# Minibinder design against a bS18 acetyltransferase

The target is [ribosomal protein bS18]-alanine N-acetyltransferase from Desulfovibrio, possibly just one domain of it.

Target sequence: MHTLEKCCFSLPWTAEQCRAAFRQPAFAAFGLMAGAELAAYISFYHTADELEILNLAVSPARRRQGLGRRVLAMALQVAEKMGIRKSLLEVRESNIPAIGLYESAGFRQMGRRRNYYRSPDEDALIYARLANV

Starting binder: MKVRVRRLGENIFNIDIDIELEIITKLPKGSKLLRIRIFREDGKNYAAVIYRNKKGKIRELLFFLDIPIDEDVDIDPEDIEQ

Backbone model:
Amino acid sequence: MHTLEKCCFSLPWTAEQCRAAFRQPAFAAFGLMAGAELAAYISFYHTADELEILNLAVSPARRRQGLGRRVLAMALQVAEKMGIRKSLLEVRESNIPAIGLYESAGFRQMGRRRNYYRSPDEDALIYARLANV
Amino acid sequence: MKVRVRRLGENIFNIDIDIELEIITKLPKGSKLLRIRIFREDGKNYAAVIYRNKKGKIRELLFFLDIPIDEDVDIDPEDIEQ
């Protein structure tokens, strides 16, 4: 319980998530808390030109309460405030709820990466959102 | 309102706002943190991470907060938990 990787949020985050975050050059994440529970989070990195969403998760017990939209909106506001024109993500093609959320936020499919995911194997859809600049 | 800032590693910070929202952010290599501000402006809530980059220029990361805040708070580097 004392490793830096396990203390990224007030609740345990996996060692892989912490290591990935610490290796990113411009990493950020938002975590919404409900008591002792991490209810939703989004992680991303941002460069001068692009924001890339790395992960977005909502606690199963708290789905359908708009928490995913809230964390996504916070990340997109970072892009807006920084003048970043393009936001990107990859998503499992089977993840219909996430795709619906991204499309409602102005993301559109831009491509596909074959067998990008594992356990199970699955294609990733590439989604992008372009700012009006 | 209670704001706690913890250092997680070199230029990596956790900003815990009222135990409702946590922000993890990493400053560019060679940066020095100057101040973290939680504030309200034009009906919106923000956290600003103010730092000096390796070239000596003052820069700001600005995070929109989708939670209520009831006061503005400034956090100086000496108040950051190690």

All structures and outcomes here are computed predictions, not laboratory measurements.

Mutant 1. By the model's reckoning, E20A binds far more weakly than the starting binder, which is the first template. E20, in the binder's third strand, pairs backbone to backbone with target M33. Alanine could make the same bond, so the contacts do not explain why the mutant cannot be docked reliably.

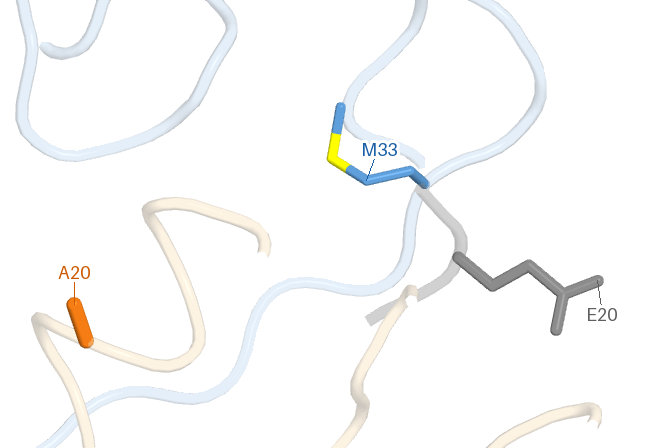
E20A overlaid on the earlier pose beside target M33, with the old side chain gray, the new one orange and target residues blue. These views use one predicted model apiece and draw its polar contacts as dashes; the text follows the consensus of the predictions, so the two can differ.

Mutant 2. Versus the template, E20A+I24L is predicted to bind far worse. Further along that strand, binder I24 pairs with target A29 and nestles among C8, F9, W13 and F27. The mutant's placement is uncertain, and E20A alone could account for the loss.

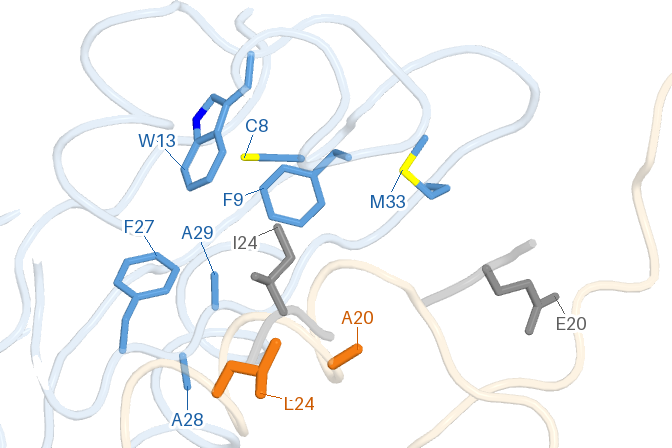
E20A+I24L overlaid on the earlier pose near target W13, F27, A29 and M33.

Mutant 3. What is modeled here is I24L alone, and it appears to impair binding severely. No dependable pose emerges. Leucine is the same size as isoleucine but branches farther from the backbone, which may suit the target's aromatic patch poorly in this template.

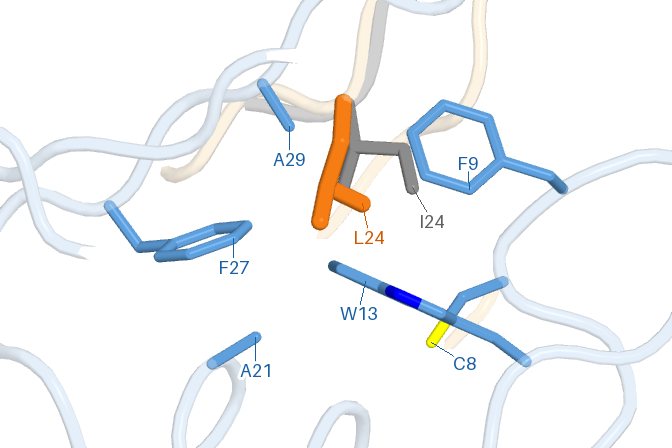
I24L overlaid on the earlier pose among target C8, F9, W13 and F27.

Mutant 4. L8I+I12M+I23F appears to impair predicted binding. Binder position 8, in the first strand, keeps target C8 but trades F22 for F9, while positions 12 and 23 still touch target F22 and F30, respectively. Binder N14 loses its hydrogen bond to the target's C8 backbone, and binder E22 leaves F9. These losses may matter, but no single change can be blamed.

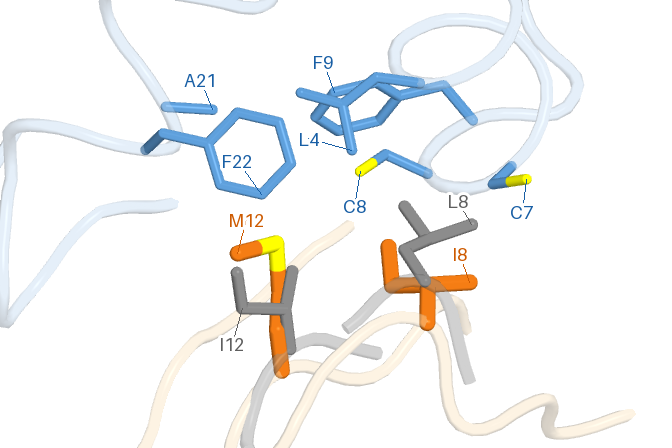
L8I and I12M near target C8, F9 and F22.

Mutant 5. The I12M+L21F mutant probably binds far worse, according to the model. In the template, binder I12 rests on target F22, and binder L21 lies between the target's strand residue F30 and helix residue M74. A ring may be too bulky there, though the mutant docks too uncertainly to tell.

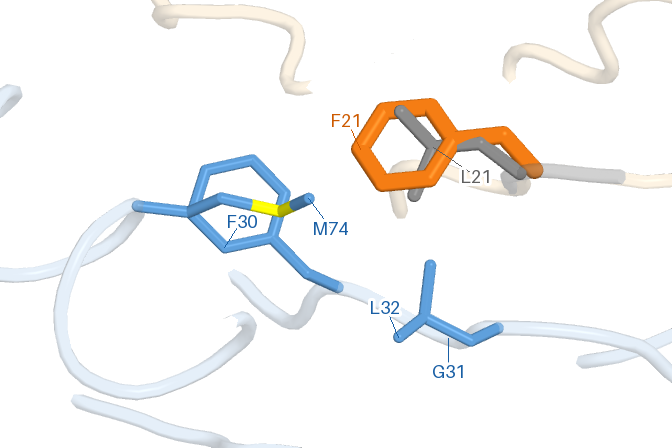
L21F near target F30, L32 and M74.

Mutant 6. By the model's reckoning, E20D+I24F is a much weaker binder than the template. Both positions belong to the strand that pairs with the target, and the mutant finds no convincing pose. Aspartate favors strands less than glutamate, and phenylalanine may crowd target W13 and F27.

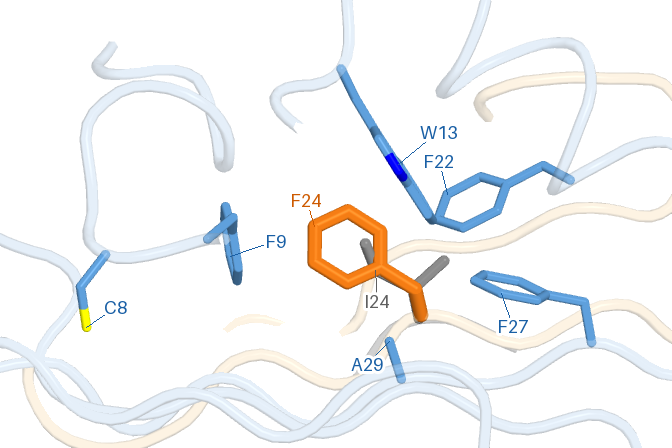
I24F among target F9, W13, F22 and F27.

Mutant 7. Versus the template, I19G+E22I+I24L is predicted to bind better. Binder I22 gives up glutamate's hydrogen bonds to target S10 but keeps the G31 backbone pairing and contact with F9 and M33, nonpolar neighbors that plausibly suit isoleucine. Binder L24 shifts from target W13 and F27 toward F22 and A29, while G19, in a loop, only grazes the target. Since I24L alone scored poorly, its effect evidently depends on its neighbors. All three changes enter the template.

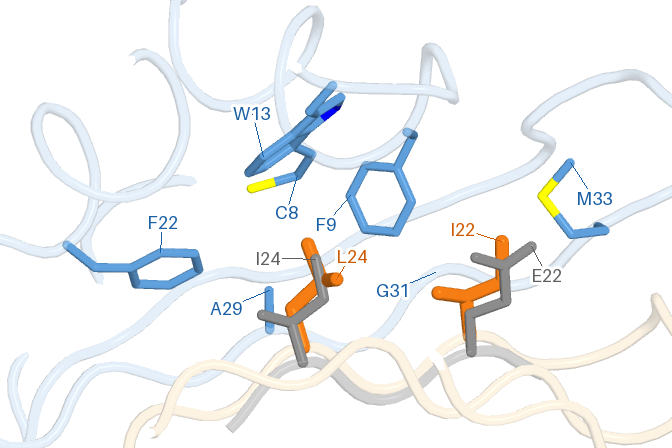
E22I and I24L near target F9, W13, F22, A29 and M33.

Mutant 8. What is modeled here is F64Q, and it appears to enhance binding. In the binder's sixth strand, F64 touches target M74 and Q77, whereas glutamine touches only Q77. Binder D66 also loses its backbone bond to target R70 and its contact with M74. Lost contacts do not explain a gain, but a polar side chain may sit more comfortably beside Q77. F64Q is kept.

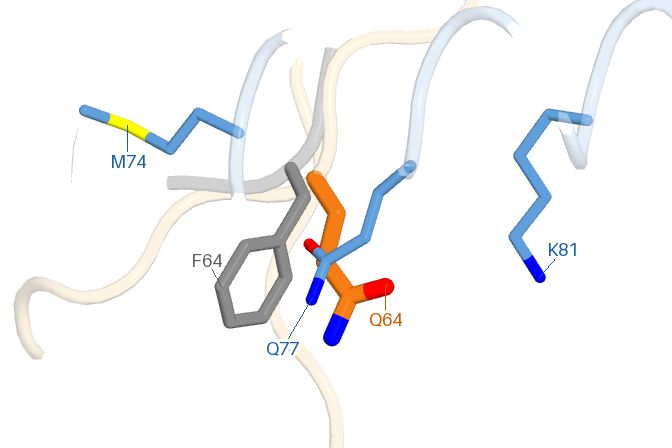
F64Q beside target M74, Q77 and K81.

Mutant 9. E20G+K26L appears to impair predicted binding severely, leaving the docking unresolved. Binder K26 pairs with target F27 and hydrogen-bonds to the backbone of F22 and Q24, where a helix gives way to a loop. Leucine's side chain cannot donate such bonds, and glycine at 20 may loosen the pairing strand.

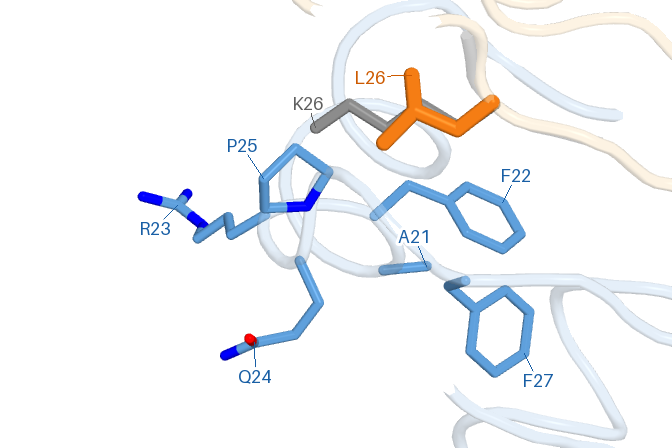
K26L near target F22, Q24, P25 and F27.

Mutant 10. The I22V+L24Y+D66S mutant probably binds far worse, as modeled. In the current template, binder I22 and L24 both lean on target W13, and the binder's loop residue D66 forms a salt bridge with target R70. Valine offers less surface, tyrosine needs more room and serine has no charge. Without a trustworthy pose, any of these could be responsible.

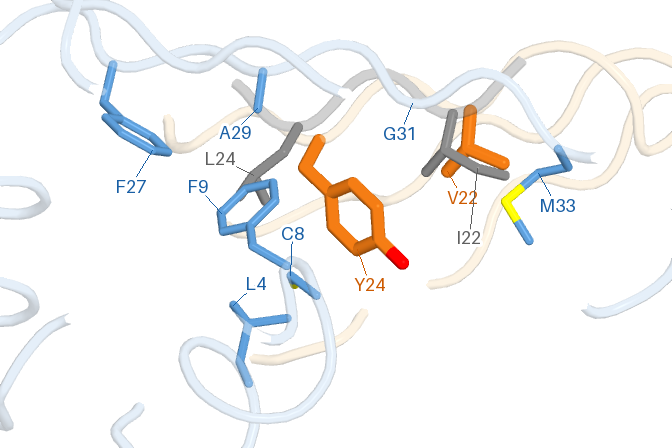
I22V and L24Y near target F9, F27, A29 and M33.

Mutant 11. By the model's reckoning, E20A+D76N is a stronger binder than the template. Binder A20 keeps the backbone pairing with target M33, and binder position 76, in a loop, has no lasting target contact before or after. The contacts leave the gain unexplained, but the contrast with mutant 1 shows that E20A's outcome depends on the surrounding sequence. Both changes carry forward.

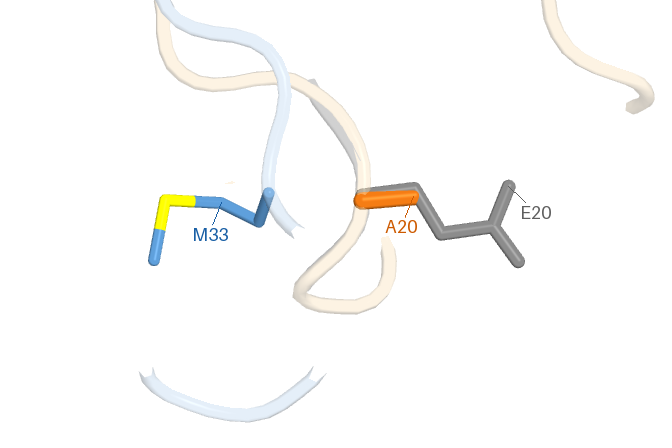
E20A beside target M33.

Mutant 12. Versus the template, L21N+L24S is predicted to bind far worse, and its position on the target is unclear. Binder L21 covers target F30 and M74, and binder L24 covers W13 and F27. Smaller, polar side chains would presumably leave both hydrophobic patches poorly filled.

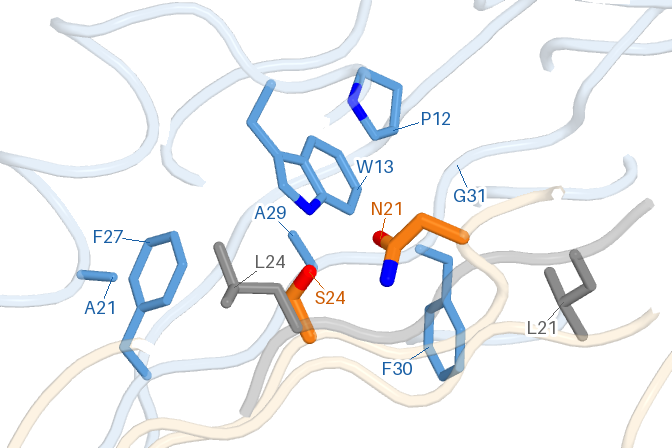
L21N and L24S overlaid on the earlier pose near target W13, F27 and F30.

Mutant 13. What is modeled here is N14L+K26M+L62Y, and it appears to impair binding severely. In the binder's second strand, L14 loses asparagine's hydrogen bond to target W13 and its contact with L11. Binder M26 still pairs with target F27 but no longer bonds to the F22 and Q24 backbone, while binder Y62 keeps contact with target K81. Binder R6, L8 and I12 also lose contacts, suggesting that the lost polar bonds help seat that side of the binder.

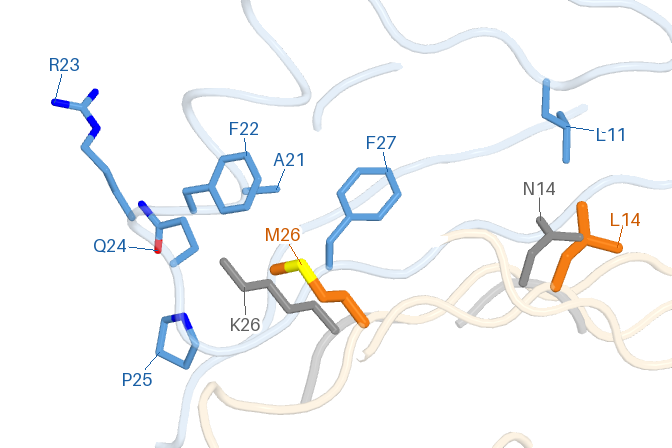
N14L and K26M near target L11, F22, Q24 and F27.

Mutant 14. G19V+L62Q appears to impair predicted binding greatly, and no pose is well supported. Binder G19 only skims target M33 and G35, while binder L62, in the sixth strand, lies against target K81. Valine may restrict the loop, or glutamine may cover lysine's hydrocarbon stem less well.

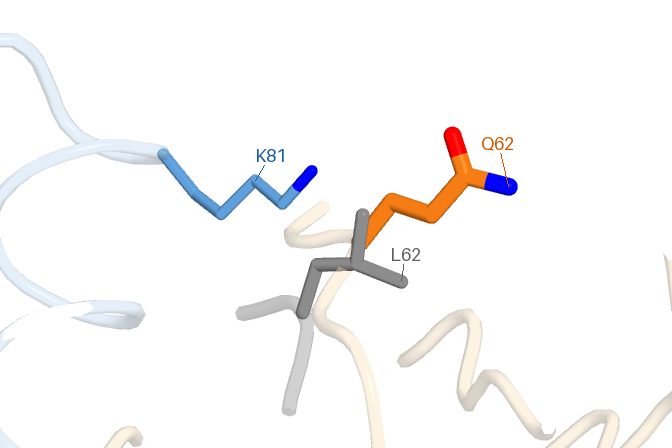
L62Q overlaid on the earlier pose beside target K81.

Mutant 15. The I12L+K32E mutant probably binds better, by the model's estimate. Binder L12 reaches target A21 as well as F22, and binder D66 regains contact with target M74. Position 32, in the binder's fourth strand, makes no persistent contact with either residue type. Broader nonpolar coverage is a plausible cause, though the charge reversal may contribute. Both changes join the template.

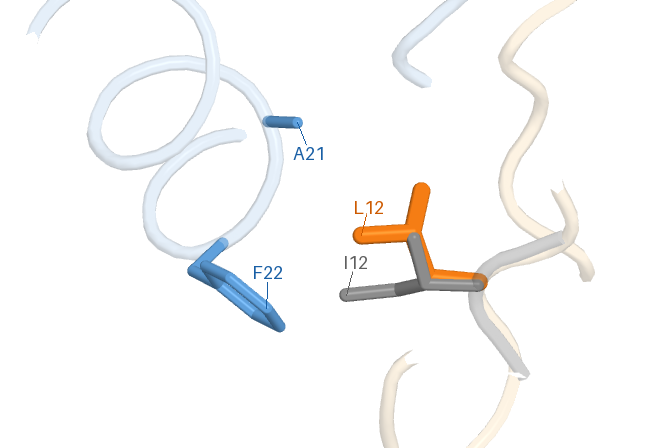
I12L against target A21 and F22.

Mutant 16. By the model's reckoning, L24I+K26E+D66N is a much weaker binder than the template. Binder I24 trades target W13 for C8 and F9. Binder E26 still touches target P25 but loses the bonds to the A21, F22 and Q24 backbone and the pairing with F27, plausibly because carbonyl oxygens repel a carboxylate. Binder N66 hydrogen-bonds to target R70 in place of the salt bridge. Their separate effects are unknown.

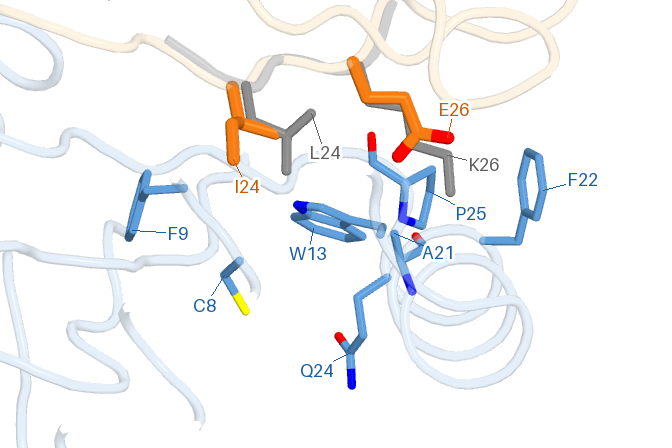
L24I and K26E near target F9, W13, F22, Q24 and P25.

Mutant 17. Versus the template, N14S+L21R+L24K is predicted to bind far worse, with no credible docking. Charges replace the binder leucines that cover target F30, M74, W13 and F27, and would probably be costly to bury. Serine at 14 may also be too short to bond to W13.

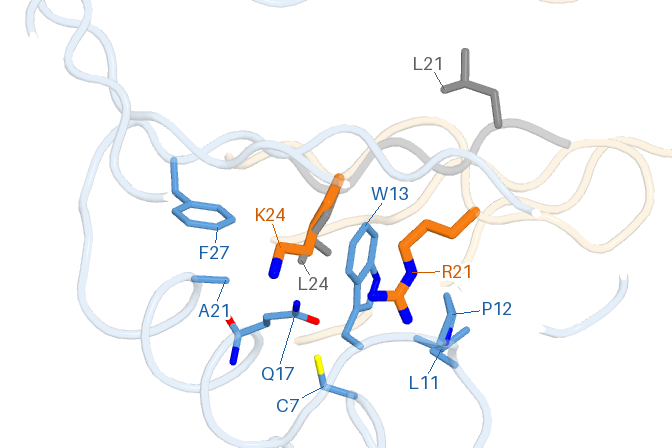
L21R and L24K overlaid on the earlier pose near target L11, W13 and F27.

Mutant 18. What is modeled here is G9D, and it appears to leave binding about the same. In the binder's first strand, G9 merely brushes target T3 and F22, while aspartate rests against F22. The added contact brings no evident benefit, and the template keeps glycine.

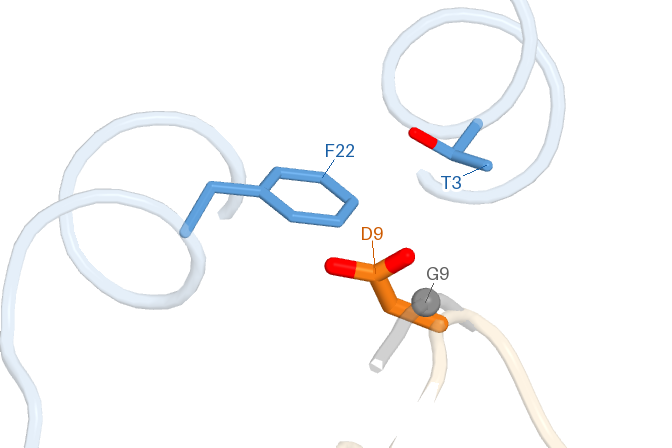
G9D near target T3 and F22.

The best design overall is mutant 15, carrying I12L+I19G+E20A+E22I+I24L+K32E+F64Q+D76N. It is predicted to bind far better than the starting binder, with a confidently modeled interface.

Final binder: MKVRVRRLGENLFNIDIDGALIILTKLPKGSELLRIRIFREDGKNYAAVIYRNKKGKIRELLFQLDIPIDEDVDINPEDIEQ

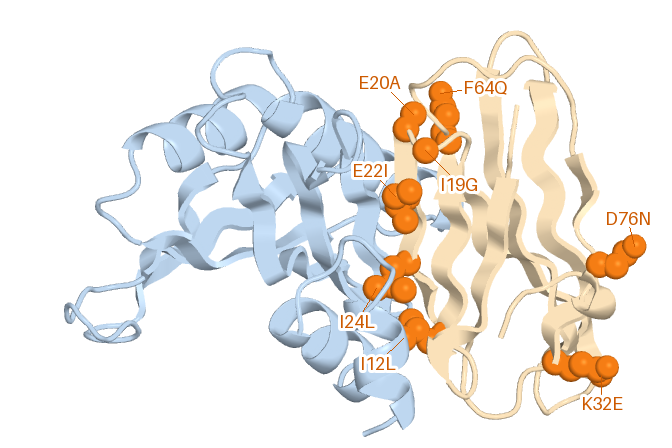
The final complex, with the target pale blue, the binder pale orange and side chains that differ from the start as orange spheres.

The predictions favor a binder strand that extends the target's sheet, with positions 20, 22, 24 and 26 pairing with target M33, G31, A29 and F27. They favor medium-sized aliphatic side chains along it: L21 against target F30 and M74, I22 against W13 and M33, I23 against F30, and L24 against W13 and F27. Binder L8 and L12 add nonpolar cover over target L11, A21 and F22.

Around this core, the favored design has K26 donating hydrogen bonds to the target's A21, F22 and Q24 backbone, N14 bonding to W13, and D66 meeting the charge of R70. Along the target's helix, binder L62 lies on K81, F63 on V78, and a polar Q64 is preferred to phenylalanine beside Q77.

The predictions argue against aromatic, polar or charged replacements at binder positions 21 and 24, and against giving up K26, N14 or D66, although all of these were tested only alongside other changes. Even conservative changes need retesting in each template: E20A and I24L each sharply weaken predicted binding in the starting binder, yet both belong to the best design.